The target is a protein of the DUF7674 family from the Erwiniaceae, and the sequence used here may be just one domain of it. Its binding site is largely helical, with a loop along one side, and mixes aromatic and aliphatic surfaces with charged groups.

Target sequence: MITETEKLVEYYRSFSVKIDEDVKKCFEFWNPENPPALLLFSAIGRSIGFHIDELNENEKCILFNSIEDGIVSKDQTVSTAVATGLIEALVGAIGEDDNKWKRIFIFLGPETKKHALAWGNLFEK

The starting design is a 63-residue minibinder: QDFLDMIIEALERLPKKGDKGFADRLEKLIKFIEDNKDKPSSYGPIRFRFHRLIEDYIREALA

Here is the predicted structure of the unmutated complex.
Amino acid sequence: MITETEKLVEYYRSFSVKIDEDVKKCFEFWNPENPPALLLFSAIGRSIGFHIDELNENEKCILFNSIEDGIVSKDQTVSTAVATGLIEALVGAIGEDDNKWKRIFIFLGPETKKHALAWGNLFEK
Amino acid sequence: QDFLDMIIEALERLPKKGDKGFADRLEKLIKFIEDNKDKPSSYGPIRFRFHRLIEDYIREALA
Repeated sequence: MITETEKLVEYYRSFSVKIDEDVKKCFEFWNPENPPALLLFSAIGRSIGFHIDELNENEKCILFNSIEDGIVSKDQTVSTAVATGLIEALVGAIGEDDNKWKRIFIFLGPETKKHALAWGNLFEK
Repeated sequence: QDFLDMIIEALERLPKKGDKGFADRLEKLIKFIEDNKDKPSSYGPIRFRFHRLIEDYIREALA
């Protein structure tokens, strides 16, 4: 049976060969076990931050709409994996690169923005 | 709360081999979580240290 987090992982890795490769490394490290969901989503978030310029505007919109759906999901495993795993890792990967923040921020959904800003403020403290 | 359970699950499954510094930081974070999981003020620090460990794990284990 394929879990909702597993379906999302396969979906996210389809956006870019480079994201797919980063996720594959995570699966290879943990083989024969599946990686913990939080680590897998963290790897995805970090990979998105590094490789976002591989995506055109439409692909960015589709990607971040899915991330927004994830953070508001009624499935608490999904919403936690997206919020604590993916989004927090994305914030960390972008770091203080203001130009990259400008390019990404406009695509973030409202709940994604809220979480990313809250985490960025806590990160500085 | 669900993020604490997921963090603990991830940390317990991370390999303890690697450099001694990583293993020590991993054990200390697990203890910190056990000691502070009922204190919401610790949740930011827990997530911060978790992400620092994951960055190091990615850099060393997946490089």

The binder meets the site with helix 1, the loop after it, and helix 3. All structures and binding effects described here are calculated, not measured. Each variant is built on and compared with the template, the best design up to that point.

What happens when binder Arg13, in helix 1, changes to Asn and Leu14, in the following loop, changes to Phe?

Prediction: The variant is a much poorer predicted binder, with no reliable pose. In the template, Arg13 lies against target Trp30 and Pro36, forms a salt bridge with Glu33 and hydrogen bonds to the backbone of Asn34. Leu14 rests on target Trp30 and Leu39. Asn may be too short and Phe too bulky, but their effects cannot be separated.

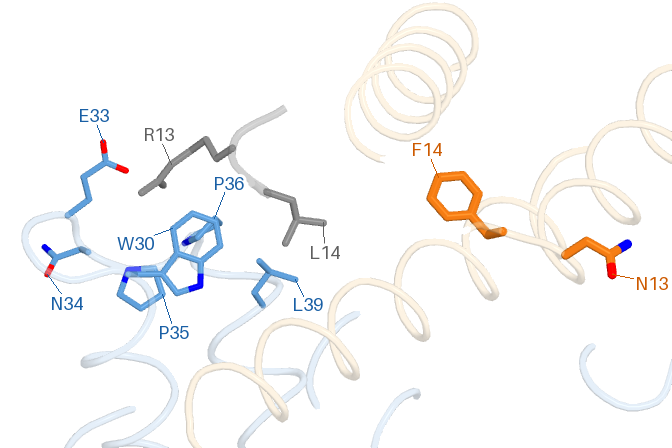
Arg13 to Asn and Leu14 to Phe, laid onto the template's pose, with old side chains in gray, new ones in orange, and target residues including Trp30, Glu33 and Leu39 in blue. In every panel, a dashed line is a polar contact in that particular model; the text follows the consensus of the predictions, so the two can differ.

How does binder Arg13 to Lys fare on its own?

Prediction: Predicted affinity is essentially unchanged, and the template stays. Lys13 gives up the links to target Glu33 and Asn34, but still touches Pro36 and makes a backbone hydrogen bond with Trp30. Binder Leu62 also picks up target Lys25. The salt bridge therefore seems dispensable, at least when the replacement is long and positively charged.

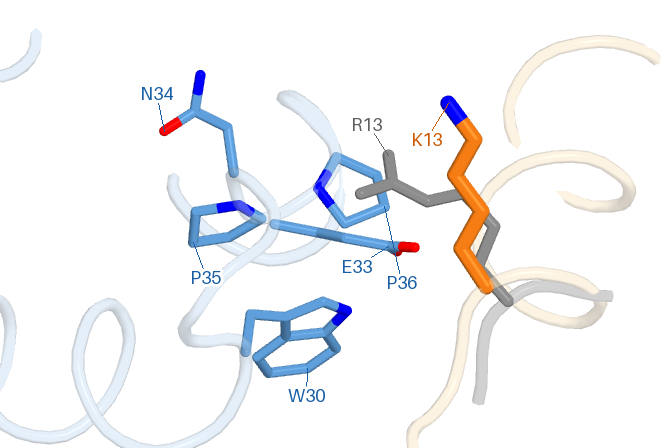
Arg13 to Lys, with target Trp30, Glu33, Asn34 and Pro36.

What does binder Phe50 to Tyr do in helix 3?

Prediction: This substitution is computed to be highly unfavorable, and the model cannot place the binder with confidence. Phe50 sits against target Leu38 and Leu39. Tyr adds only a hydroxyl, but burying that polar group among leucines without a hydrogen-bond partner could be costly.

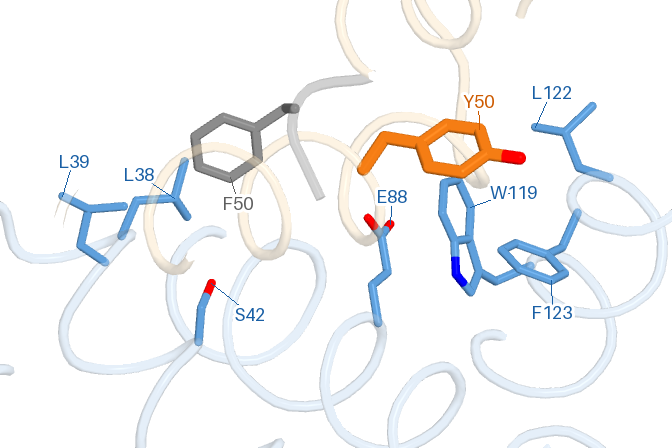
Phe50 to Tyr, laid onto the template's pose, with target Leu38, Leu39 and Ser42.

And what of binder Phe48 to Pro, in the same helix?

Prediction: Predicted binding is weaker, and the pose is uncertain. Phe48 leans on target Phe123. Pro removes the aromatic ring and lacks the backbone NH used in helical hydrogen bonding, so either lost contact or a distorted helix could be responsible.

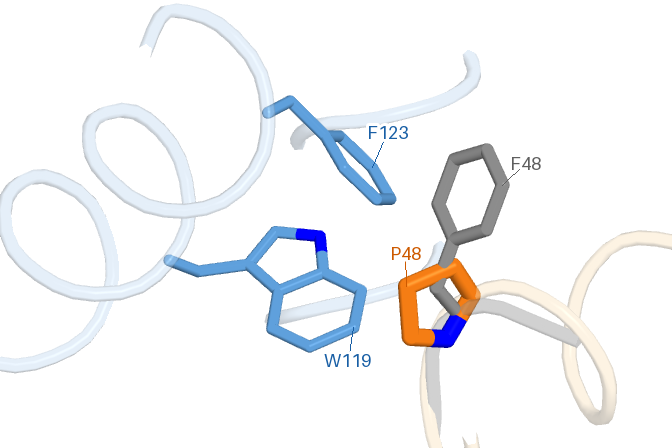
Phe48 to Pro, with target Trp119 and Phe123.

What follows from binder Glu9 to Met in helix 1, together with His51 to Asn in helix 3?

Prediction: Predicted affinity falls sharply, and no dependable pose emerges. Glu9 has no lasting contact with the target. His51 hydrogen bonds to target Glu88 and the backbone of Thr84, while nestling against Glu88, Ala89 and Trp119. Losing that ring is the likelier cause, although this pair does not isolate it.

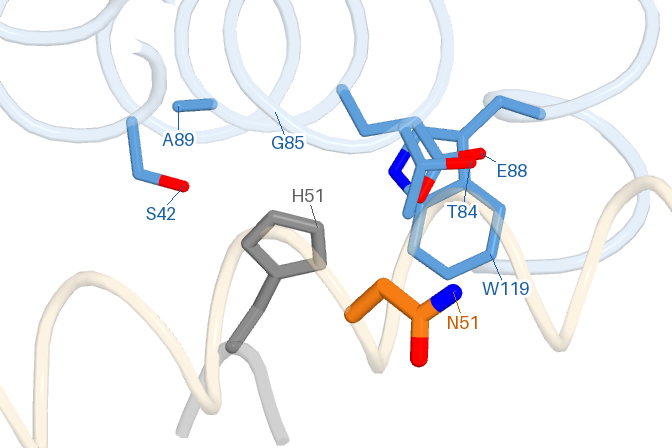
His51 to Asn, laid onto the template's pose, with target Thr84, Glu88, Ala89 and Trp119.

How does the design respond to binder Asp2 to Asn, at the start of helix 1?

Prediction: Predicted binding holds about level, so the substitution is not kept. Asn2 touches target Gln76 as Asp did, and adds hydrogen bonds to its backbone and to Thr80. Elsewhere, target Thr77 comes against binder Met6, and target Thr84 exchanges binder Phe3 for Arg47. The new hydrogen bonds may simply replace ones to water.

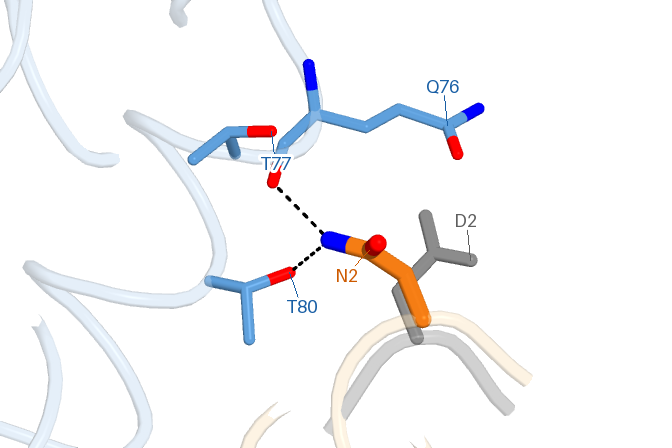
Asp2 to Asn, with target Gln76, Thr77 and Thr80.

What is the effect of binder Glu9 to Asp?

Prediction: The substitution is computed to be roughly neutral, and the template stands. Glu9 makes no persistent contact, and Asp9 only grazes target Pro36. Shortening a peripheral side chain while keeping its charge seems to matter little.

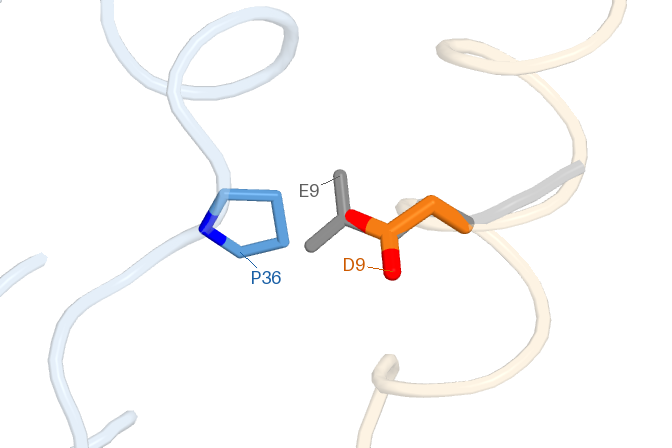
Glu9 to Asp, with target Pro36.

What happens with binder Ile58 to Phe, in helix 3?

Prediction: The variant is a much better predicted binder and becomes the template. Ile58 only brushes target Arg46, whereas Phe58 lies against Ser42, Ala43 and Arg46. Binder Glu55 also gains a salt bridge with target Arg46, and binder Leu62 meets target Lys25. The larger ring probably fills space that Ile leaves empty, and may steady the arginine for pairing with Glu55.

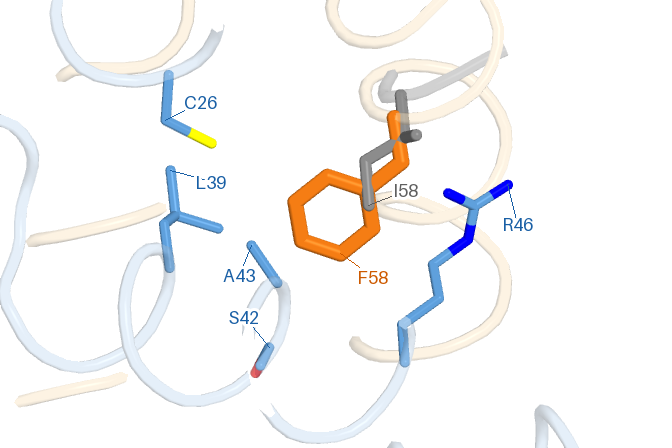
Ile58 to Phe, with target Ser42, Ala43 and Arg46.

With Phe58 in place, how does binder His51 to Arg fare?

Prediction: Predicted affinity falls. Arg51 keeps the packing of His and its bond to the target Thr84 backbone, and adds hydrogen bonds to Ser42 and the Gly85 backbone, but loses the one to Glu88. Binder Arg47 and Tyr57 gain contacts with target His115 and Leu39, respectively, while binder Phe3 leaves target Thr84, binder Ala10 leaves Leu39, and the Glu55 salt bridge disappears. The longer side chain may be unsettling the surrounding fit.

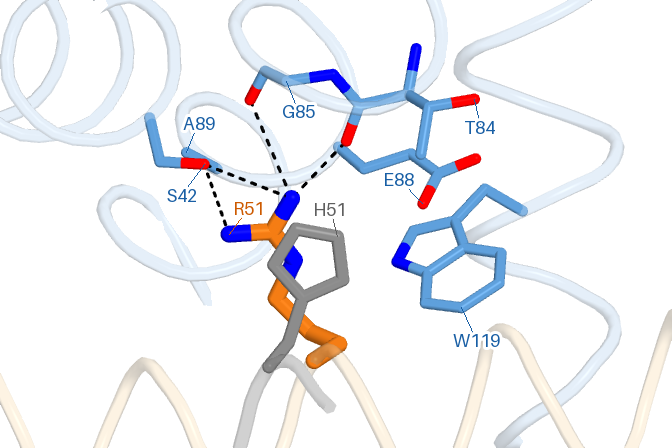
His51 to Arg, with target Ser42, Thr84, Gly85, Glu88 and Trp119.

What comes of binder Leu14 to Val in the loop, paired with Arg59 to Gln in helix 3?

Prediction: Predicted binding is far weaker. Val14 scarcely reaches target Trp30 and Leu39, which Leu covers, while binder position 59 only skims target Arg46 in either form. Binder Arg13 loses its salt bridge with target Glu33, and binder Phe3 loses target Thr84. The thinner hydrophobic contact at 14 is the more plausible explanation, though Gln59 may contribute.

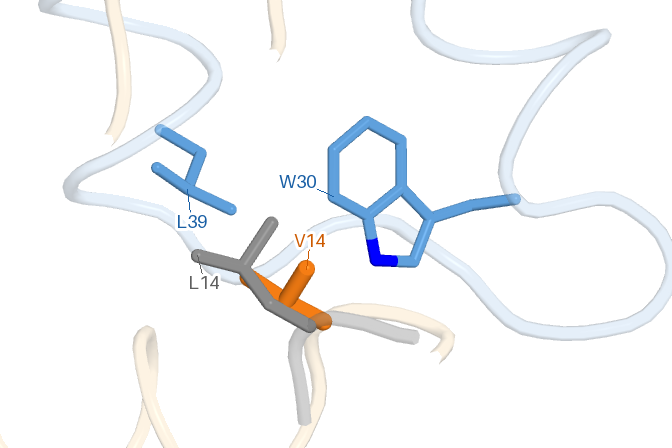
Leu14 to Val, with target Trp30 and Leu39.

What do binder Asp2 to Leu and Ala10 to Ser, both in helix 1, do together?

Prediction: Predicted affinity rises greatly, and both substitutions enter the template. Leu2 rests on target Gln76, just as Asp did. Ser10 keeps the contact Ala had with target Leu39 but not the one with Pro36. These contacts do not explain the gain. Leu favors helices and could shield the Gln76 side chain, but neither substitution can be credited alone.

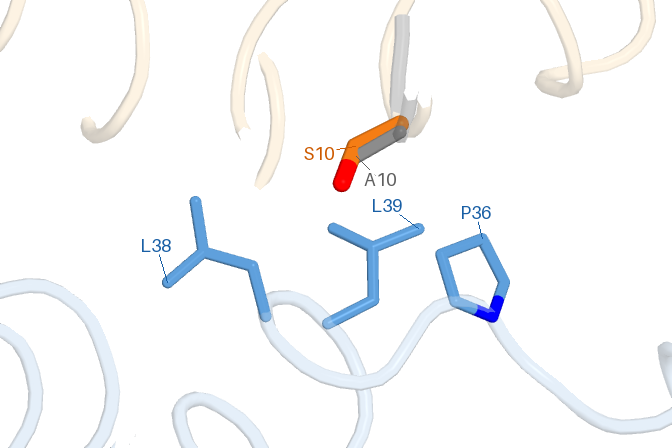
Ala10 to Ser, with target Pro36, Leu38 and Leu39.

How about binder Leu14 to Ile combined with Arg47 to Gln in helix 3?

Prediction: The pair is computed to be strongly unfavorable. Ile14 still meets target Trp30 and Leu39. Gln47 stays against target Trp119, but offers Glu88 a neutral hydrogen bond in place of a salt bridge. The lost charge pairing may be the cause, as may the way Ile branches close to the loop's backbone.

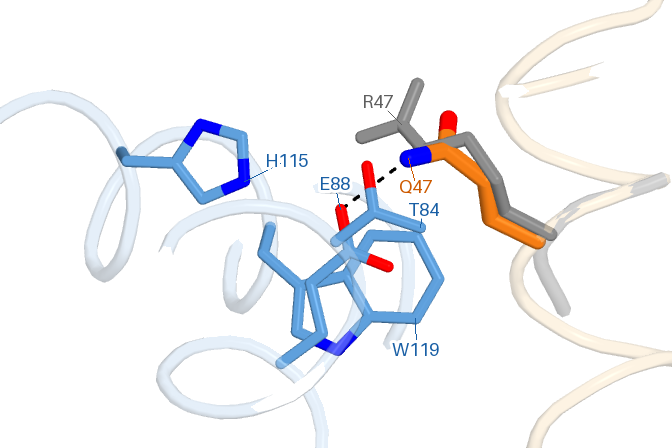
Arg47 to Gln, with target Glu88, His115 and Trp119.

What results from binder Ile7 to Met and Arg13 to Ala, both in helix 1?

Prediction: This is a far poorer predicted binder. Met7 touches target Leu38 as Ile did. Ala13 keeps target Pro36 and makes a backbone hydrogen bond with Trp30, but loses Glu33, Asn34 and the packing against Trp30. Binder Tyr57 settles against target Trp30, and binder Phe50 parts from target Leu39. Lys made similar contacts at 13 without penalty, so its length or charge may matter, or Met7 may be the problem.

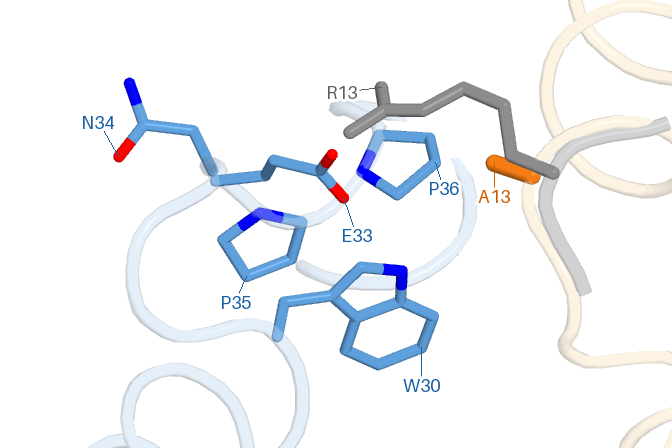
Arg13 to Ala, with target Trp30, Glu33, Asn34 and Pro36.

What does binder His51 to Arg do now that the template carries Leu2 and Ser10?

Prediction: Predicted binding is again weaker. Arg51 once more trades the hydrogen bond with target Glu88 for ones with Ser42 and the Gly85 backbone, and binder Arg47 bonds to target His115. Binder Phe3 loses target Thr84, and binder Phe50 loses Leu39. The same result on both templates suggests that the compact His ring suits this spot better than a long, flexible cation.

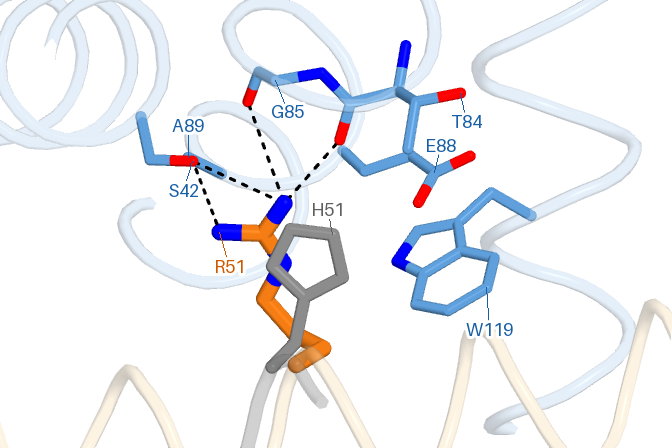
His51 to Arg in the template carrying Leu2 and Ser10, with target Ser42, Thr84, Gly85 and Glu88.

What if binder Arg13 to Ala comes with Phe48 to Lys?

Prediction: The combination is computed to be unfavorable. Ala13 again lacks the links to target Glu33 and Asn34, and binder Tyr57 goes from hydrogen bonding with target Trp30 to leaning on it. Lys48 leaves target Phe123 for Leu122, touching it and bonding to its backbone. Ala13 is common to both of these pairs, which casts suspicion on it, but the lost aromatic contact could also count.

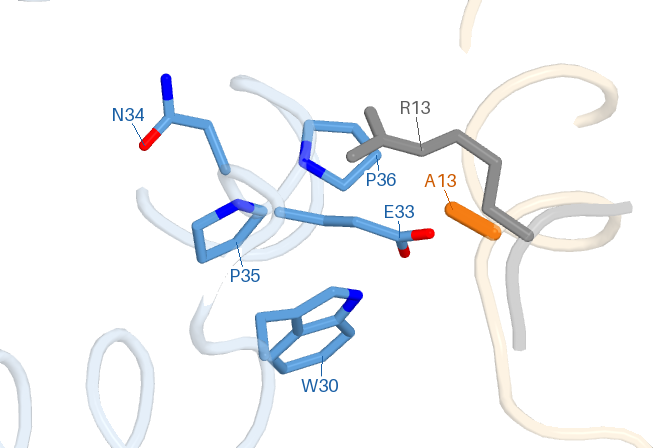
Arg13 to Ala, made alongside Phe48 to Lys, with target Trp30, Glu33, Asn34 and Pro36.

How does binder Leu62 to Asp behave, at the end of helix 3?

Prediction: Predicted affinity drops. Leu62 lies on target Lys25 and Cys26, while Asp62 holds no stable contact, even with that lysine. Binder Leu14, Tyr57 and Phe58 lose contacts too, although Pro15, Arg47 and Phe58 gain others. This surface seems to prefer a nonpolar partner to a complementary charge.

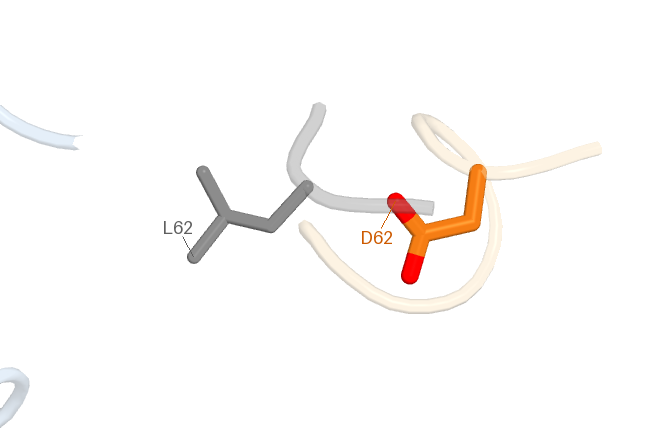
Leu62 to Asp, with the template binder laid onto the new pose and no target residue near enough to draw.

What does binder Ile8 to Val change in helix 1?

Prediction: Predicted binding is about the same, and the template is retained. Neither side chain engages the target steadily, so trimming a single carbon here probably leaves the interface undisturbed.

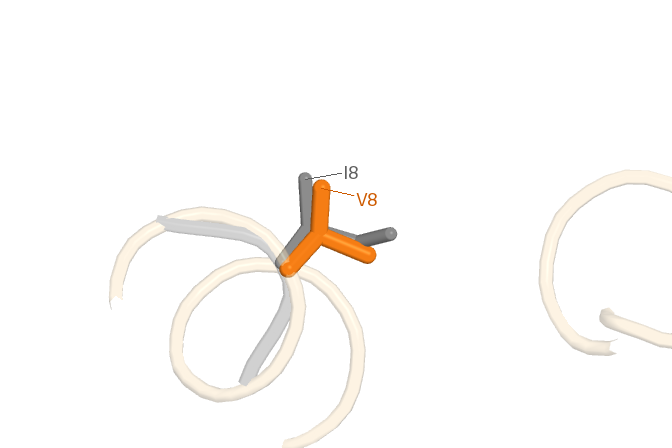
Ile8 to Val, with no target residue close enough to be shown.

The best design overall carries Asp2 to Leu, Ala10 to Ser and Ile58 to Phe. It is a much better predicted binder than the starting design, and its interface is modelled with confidence.

Final sequence: QLFLDMIIESLERLPKKGDKGFADRLEKLIKFIEDNKDKPSSYGPIRFRFHRLIEDYFREALA

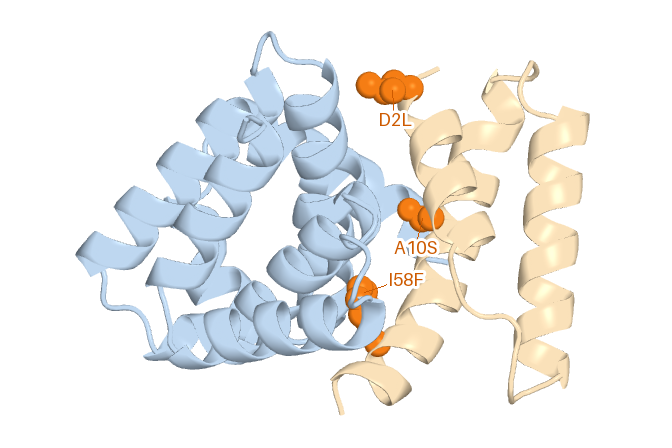
The whole final complex, with the target in pale blue, the binder in pale orange and the side chains that differ from the start as orange spheres.

Against this target, the predictions favor close nonpolar packing supported by well-placed polar groups. The clearest preferences lie in binder helix 3: Phe58 against target Ser42, Ala43 and Arg46; Phe50 on target Leu38 and Leu39; His51 beside target Thr84, Glu88 and Trp119; and Leu62 on target Lys25 and Cys26. Evidence from paired substitutions also points, less firmly, to Leu at binder position 14 over target Trp30 and Leu39, Arg at 47 facing target Glu88, and Leu2 together with Ser10. Binder position 13 accepts a long, positive Arg or Lys beside the target loop, Phe is the best residue tried at 48, and positions 8 and 9 tolerate conservative changes.

The predictions argue against a hydroxyl on the ring at binder position 50, Pro at 48, Arg at 51 and Asp at 62, and they suggest caution about shortening 13 or reshaping 14. Extra hydrogen bonds do not by themselves raise predicted affinity here, and the clearest single gain comes from extending a nonpolar side chain onto target surface that the binder had hardly reached.